# Nanobody design against a Comamonas Rap1a domain protein

The target was a Rap1a immunity protein domain-containing protein from Comamonas, possibly just one domain of it.

Target sequence: MKTFISILMLLACGAVAAQPAPKLNERLLRAALEDSLKDADSAKFKNIRYKPSEVGLWKMCGQVNAKNGYGAYSGFERFIGFAIKNQGEPLQYLVLSIGEAAESLCAKDGLN

Starting nanobody, numbered sequentially rather than by an antibody scheme: EVQLVESGGGLVQAGGSLRLSCVASGITIDGGAIAWYRQPPGNERDWVATIIRRSKYYADSVKGRFTVSRDNAKNTLYLQMNSLEPEDTATYYCWDIRRKIWGQGTLVTVSS

The two are predicted to dock like this:
């Protein structure tokens, strides 16, 4: 009986070891950009790239285009951030920077 | 109550050093994602540095001069600022990603 419990633990550990990057959730990504954009709800995304850092943590780069303070789209800008997914917890995004700083950092990691 | 409180700001001459602290209460910062931002007078808030678990990231403008670190026993995030320039003058904030909480800021003034 106790041997079967040990087998179940091993199966759970094996399932965690090779996690792919999480599927993009644009609603959550817009929410993570609310402090950085005038109109995060209008944001359009493209070219989302990931680089694994640790289990459940990916460096993320992409491009975002959102309406400015005049209600106009003015073009895609690079952003850099992270995707964070721990077992049993919701997906989280952190956006660190948009623009020139993000361009440089994304290029240094080959995520442009 | 969950709070982040920055301290250590002040007036310093160009070429000098300061160490900022961000003390967390009501939460544990161990293993989490916490960032430093700064807001220069009359400008928007800019990303400075981030620590996520053991990984550290810096804006190009501060790389090699600033170091972020974490003391889990004191529940405190640090920003060591060396070779300060007048352009580093700003109110510095810490930011907890998971809880979406800003500190109240600490003013750094670098005189020429």

Nothing here rests on a binding measurement, and every structure and outcome is a computed prediction.

## CDR3 beside the target's Gln92

R98Y left the nanobody a weaker predicted binder than the starting design, which served as the template. Arg98, in the binder's CDR3, had rested against Gln92 on a strand of the target. Tyrosine replaced a flexible, positively charged side chain with a rigid ring. The mutant could not be placed reliably on the target, so there were no new contacts to compare, and the swap was dropped.

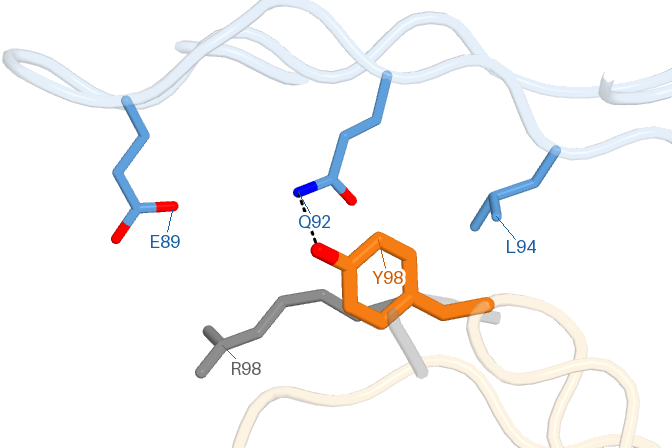
The R98Y swap near the target's Glu89, Gln92 and Leu94, with the old side chain in gray, the new one in orange and target residues in blue. The close-ups each come from a single predicted structure, whose polar contacts are dashed; the text counts only contacts that most of the models share.

With R98M, the binder was expected to bind less tightly than the template. Methionine kept much of arginine's length and flexibility but lacked its charge and hydrogen-bonding tip, and again no dependable complex emerged. Reach alone was apparently not enough to replace Arg98 beside the target's Gln92 in this template.

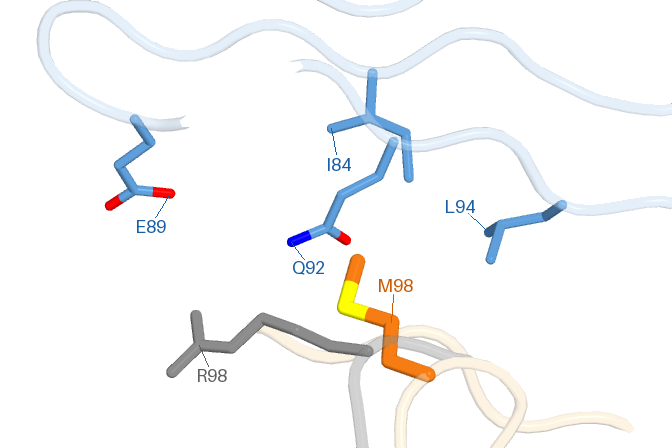
The R98M swap with the target's Ile84, Glu89, Gln92 and Leu94.

## Across the CDR loops

The mutant combining A33L, I52F and K100T lost predicted affinity. In the template, Ile52 of CDR2 had lain against the target's Leu57 and Phe82, while Ala33 of CDR1 only grazed the target's Ile84 and Lys100 of CDR3 just reached its Ala31. The mutant's binding mode was uncertain. Two enlarged side chains may have crowded the hydrophobic surface, but no single swap could be blamed.

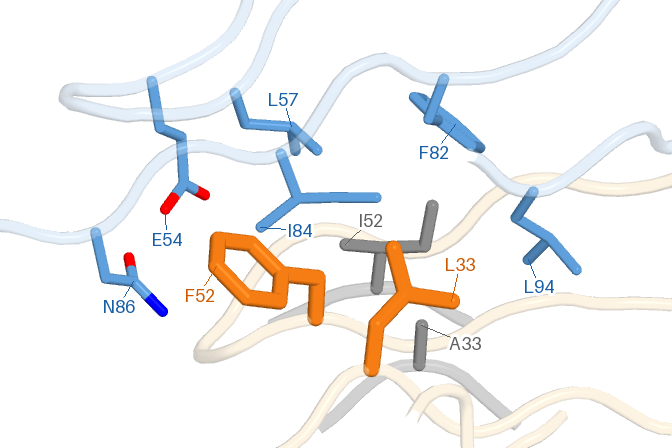
The I52F and A33L swaps among the target's Leu57, Phe82, Ile84 and Leu94.

A33Y, T50M and S55H together made for a weaker binder in the prediction. Thr50 of CDR2 had sat against the target's Leu96. Ser55, in the same loop, had brushed the target's Ser53 and Glu54, and Ala33 had been at the fringe of its Ile84. All three swaps put larger side chains in place of small ones, so lack of room was a plausible cause, though there was no trustworthy model of the complex in which to check it.

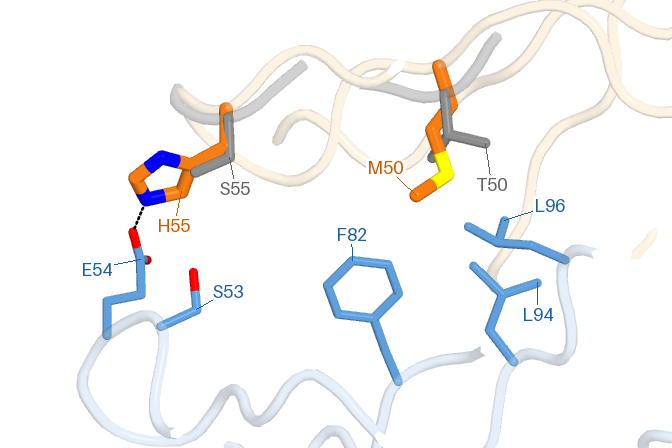
The T50M and S55H swaps near the target's Ser53, Glu54, Phe82 and Leu96.

With I52T, Y57E and I97V, the binder was expected to hold the target less tightly. The original residues had all covered the target's strands: Ile52 met Leu57 and Phe82, Tyr57 of CDR2 met Lys59 and Phe82, and Ile97 of CDR3 met Leu94. Each swap removed nonpolar surface, which may have outweighed any attraction between the new glutamate and the target's Lys59. The mutant had no well-defined position on the target, and the starting design remained the template.

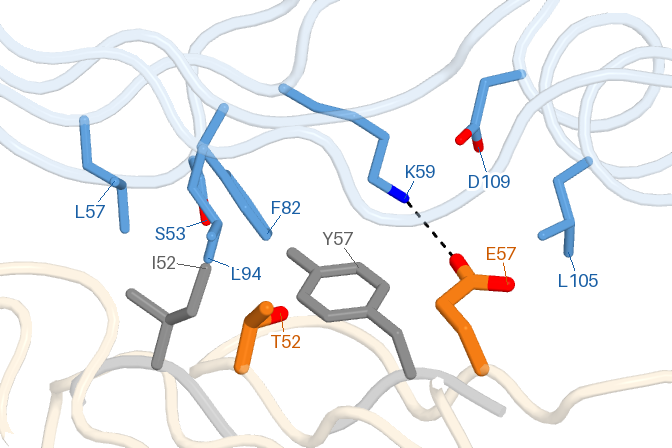
The Y57E and I52T swaps with the target's Leu57, Lys59, Phe82 and Leu94.

## CDR2 against the target's strands and loops

The I52L mutant roughly kept its predicted affinity. Leucine, an isomer of isoleucine, preserved the contacts with the target's Leu57 and Phe82 and also reached its Ile84. In the binder's framework, Asp60 settled against the target's Lys108, and Lys63 no longer sat close to that like charge. These changes looked favorable but brought no clear gain, so Ile52 stayed.

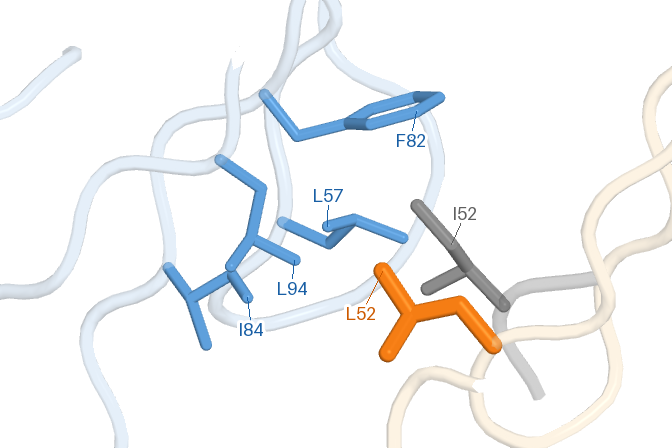
The I52L swap beside the target's Leu57, Phe82, Ile84 and Leu94.

R53K left the nanobody about as good a binder, as modelled. Arg53 of CDR2 had lain along the target's Glu54 and formed a salt bridge with it, while hydrogen bonding to the target's Asn86 and the backbone of its Val55. Lysine retained all of this except the salt bridge, which suggested that the ion pair contributed little. The template was unchanged.

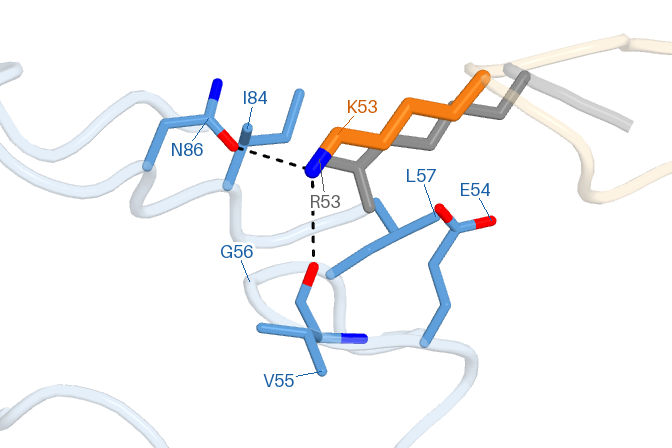
The R53K swap near the target's Glu54, Val55 and Asn86.

With R53W, the binder was expected to bind about as tightly as the template. Tryptophan gave up arginine's salt bridge and hydrogen bonds and instead spread its ring over the target's Glu54, Gly56, Leu57, Ile84 and Asn86. The binder's Asp60 also moved snugly against the target's Lys108. Broad surface contact seemed able to stand in for the polar interactions, but the swap offered no advantage and was not kept.

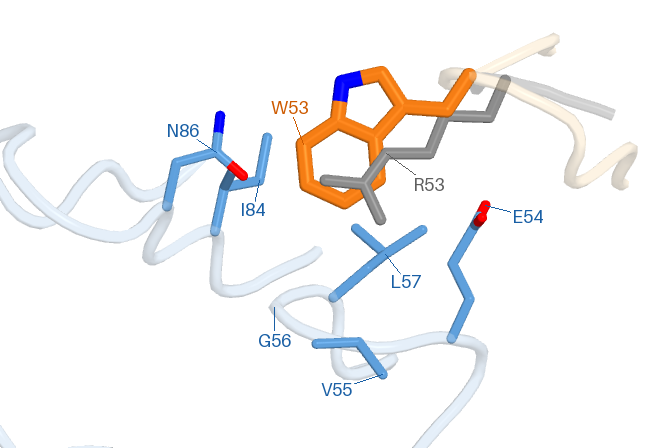
The R53W swap with the target's Glu54, Gly56, Leu57, Ile84 and Asn86.

The R53M mutant also held on to about the same computed affinity. Methionine lay against the target's Glu54 and Leu57 without any of arginine's polar bonds. Elsewhere, the binder's Lys100 gained a salt bridge to the target's Asp35, and its Thr50 lost touch with the target's Leu96. Position 53 evidently did not require a positive charge, although Arg53 remained in the template.

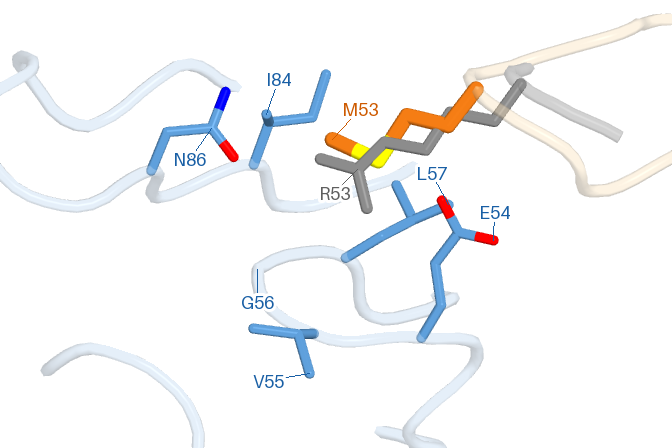
The R53M swap near the target's Glu54, Leu57 and Asn86.

Y57M gave a stronger predicted binder. Tyr57 had contacted the target's Lys59 and Phe82, and methionine kept both while extending to its Ile80 and Leu96. A flexible, nonpolar chain probably followed this hydrophobic surface more closely than a flat ring could. The binder's Lys100 also paired with the target's Asp35, while its Arg53 lost the salt bridge to the target's Glu54. This mutant became the template.

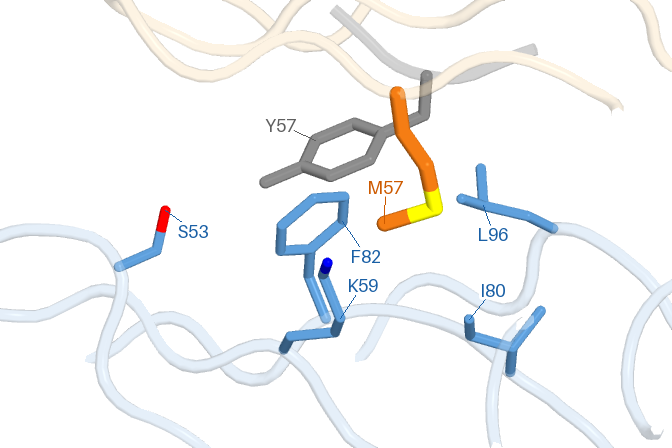
The Y57M swap among the target's Lys59, Ile80, Phe82 and Leu96.

With I52A, the binder was expected to bind far less tightly than the new template. There, Ile52 had nestled among the target's Leu57, Phe82 and Ile84. Trimming it to a methyl group presumably left a gap over that hydrophobic cluster, and the mutant could no longer be docked with any certainty.

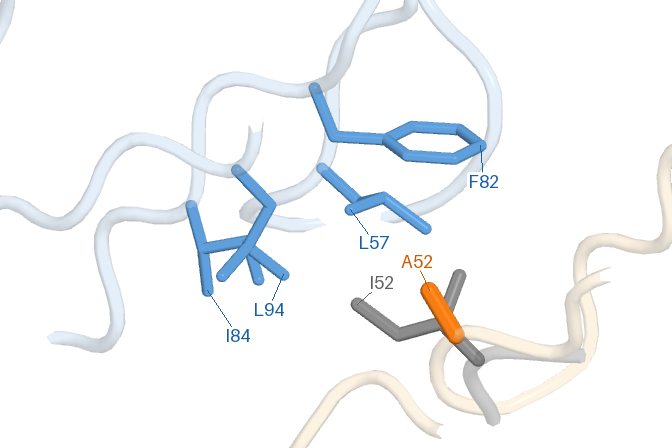
The I52A swap beside the target's Leu57, Phe82 and Ile84.

The R53D mutant lost much of its predicted affinity. Arg53 had still been lying along the target's Glu54 and hydrogen bonding to its Asn86 and Val55 backbone. No reliable complex was obtained with aspartate, which was probably too short to cover the same ground and would have brought a negative charge close to the target's Glu54.

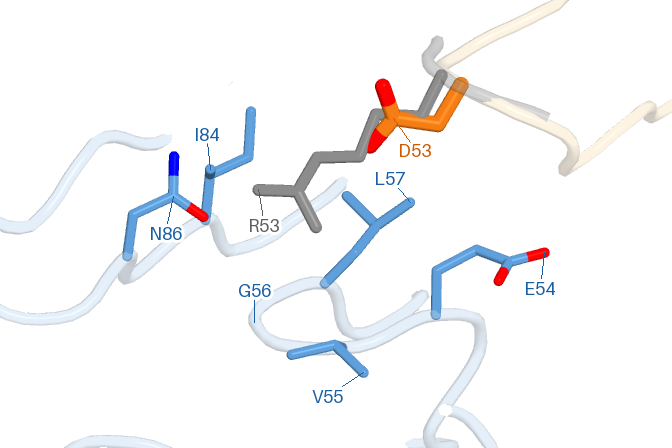
The R53D swap near the target's Glu54, Val55 and Asn86.

R53T left the nanobody a much weaker binder in the calculation, again with no settled position on the target. Threonine carries no charge, so repulsion could not explain this loss of Arg53's hold on the target's Glu54, Val55 and Asn86. Lysine, tryptophan and methionine had all been tolerated, albeit in the earlier template, whereas both short residues fared badly. The likeliest requirement at position 53 was therefore reach.

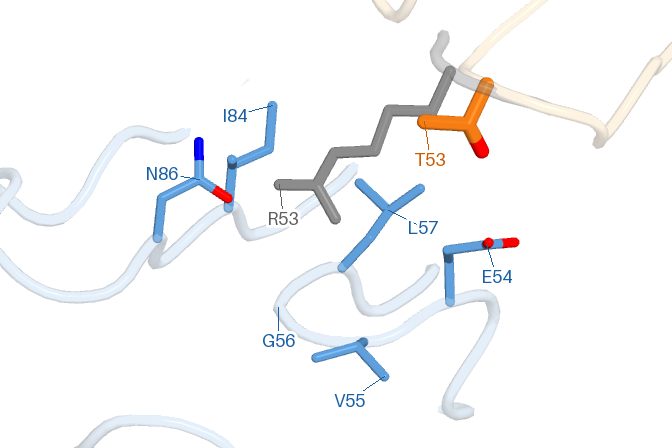
The R53T swap with the target's Glu54, Val55, Leu57 and Asn86.

## The CDR loops along the target's strands

With I97Y, the binder was expected to bind far more tightly. Ile97 of CDR3 had rested on the target's Leu94, and tyrosine kept the same partner. Nearby, the binder's Lys100 gained a hydrogen bond to the backbone of the target's Ala31, in a helix. The broad ring may have covered the leucine better or steadied CDR3, but the contacts did not fully explain so large a gain. The swap joined Y57M in the template.

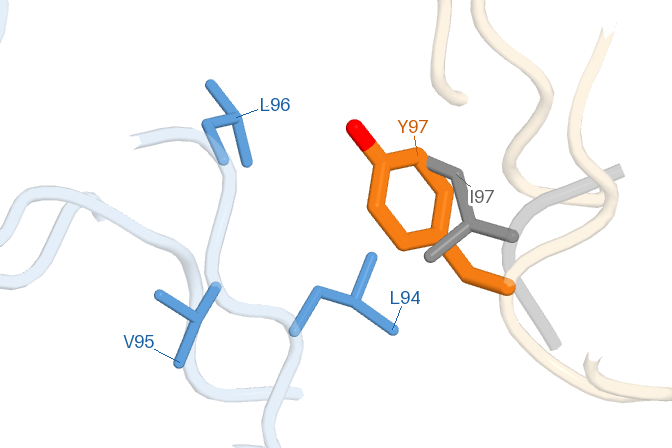
The I97Y swap beside the target's Leu94, Val95 and Leu96.

The I52L mutant of this template lost a great deal of predicted affinity, although the same swap had been neutral in the starting design. Leucine touched the target's Leu57, Phe82 and Ile84 just as isoleucine had. The binder's Arg53 even regained its salt bridge to the target's Glu54, and its Ser55 met the target's Phe82. However, hydrogen bonds to the target's backbone disappeared, from the framework's Tyr37 to Leu96 and from CDR3's Lys100 to Ala31. With Met57 and Tyr97 in place, the different branching of leucine may have shifted the whole binder enough to break them. Ile52 was retained.

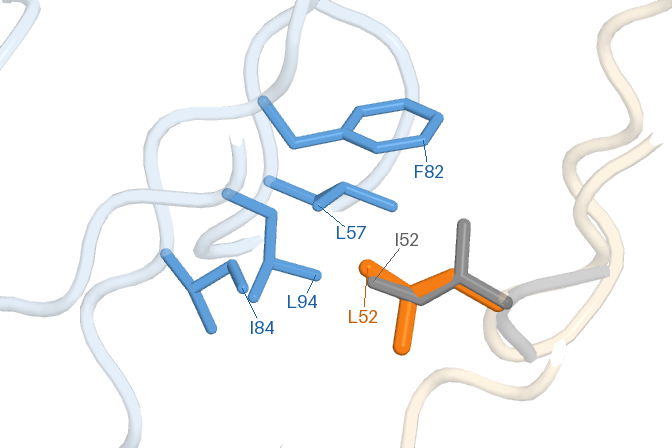
The I52L swap among the target's Leu57, Phe82, Ile84 and Leu94.

S55T made the nanobody a stronger predicted binder. In the template, Ser55 of CDR2 had hydrogen bonded to the target's Ser53 and Glu54. Threonine kept those bonds, added one from its own backbone to Glu54, and leaned on the target's Phe82. Having both a hydroxyl and a methyl group seemed to suit this boundary between polar and hydrophobic surface, and the swap was carried forward.

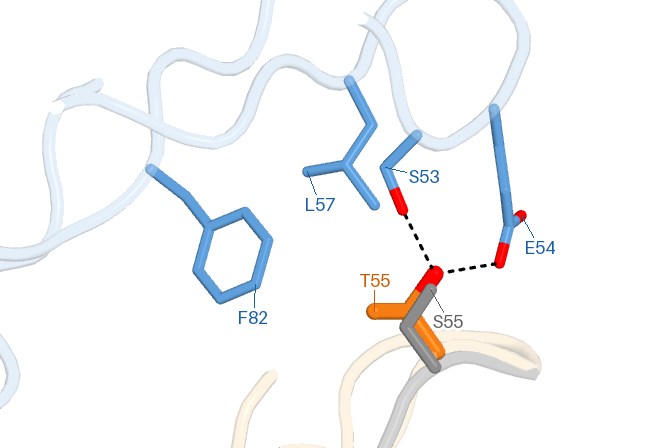
The S55T swap near the target's Ser53, Glu54, Leu57 and Phe82.

With D30E, I34L and R98F together, the binder was expected to bind more tightly than the template. Positions 30 and 34, in CDR1, made no lasting contact with the target before or after. Arg98 had by now lost steady contact too, whereas phenylalanine lay against the target's Ile84 and Gln92. The binder's Met57 meanwhile slipped away from the target's Ile80. The new ring was the most visible addition, but it could not be credited alone, since the CDR1 swaps might have acted through loop shape and the similar R98Y had hurt the starting design. All three swaps were kept.

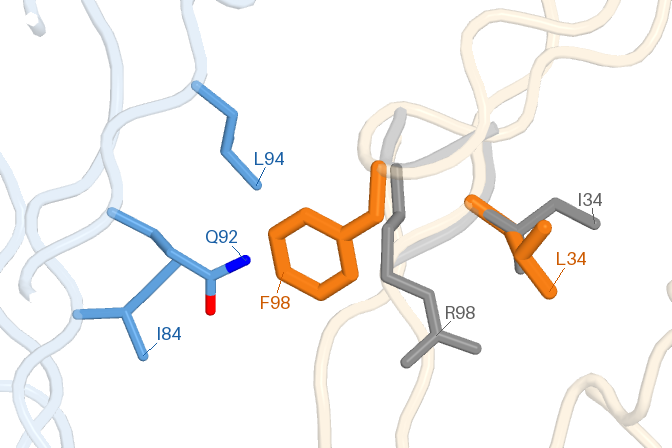
The R98F and I34L swaps with the target's Ile84, Gln92 and Leu94.

## The whole interface

That mutant was the best design overall, carrying D30E, I34L, S55T, Y57M, I97Y and R98F. It was predicted to bind far better than the starting nanobody, and its interface was modelled with confidence.

Final sequence: EVQLVESGGGLVQAGGSLRLSCVASGITIEGGALAWYRQPPGNERDWVATIIRRTKMYADSVKGRFTVSRDNAKNTLYLQMNSLEPEDTATYYCWDYFRKIWGQGTLVTVSS

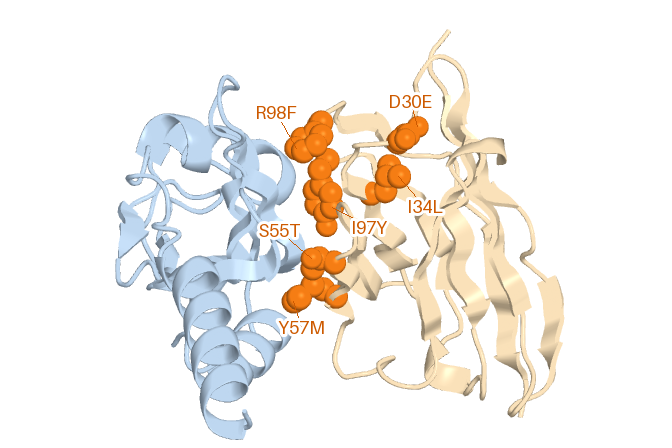
The final complex, with the target in pale blue, the binder in pale orange and the side chains that differ from the start as orange spheres.

The predictions favored a binder that covered the hydrophobic face of the target's strands, formed by Leu57, Phe82, Ile84, Leu94 and Leu96. That meant isoleucine at binder position 52, flexible methionine at 57 and tyrosine at 97, with phenylalanine at 98 supported only as part of a combination. Along the target's polar edge, they favored threonine at 55 to bond with Ser53 and Glu54, and a long or large side chain at 53, charged or not.

Several unchanged binder residues completed the modelled interface. Tyr37 and Lys100 hydrogen bonded to the target's backbone, and Trp47 and Thr50 covered its Leu96. Trp95 rested against the target's Asp35, and Asp60 bonded to its Ser104 and Lys108. Of these, only Thr50 and Lys100 were ever swapped, and neither alone.

The predictions disfavored short side chains at 53, alanine at 52, and the combinations that added bulk around positions 33, 50 and 52 or stripped nonpolar surface from 52, 57 and 97. They also argued against assuming that a tolerated swap stays tolerated: once Met57 and Tyr97 were present, even leucine in place of Ile52 was predicted to be costly.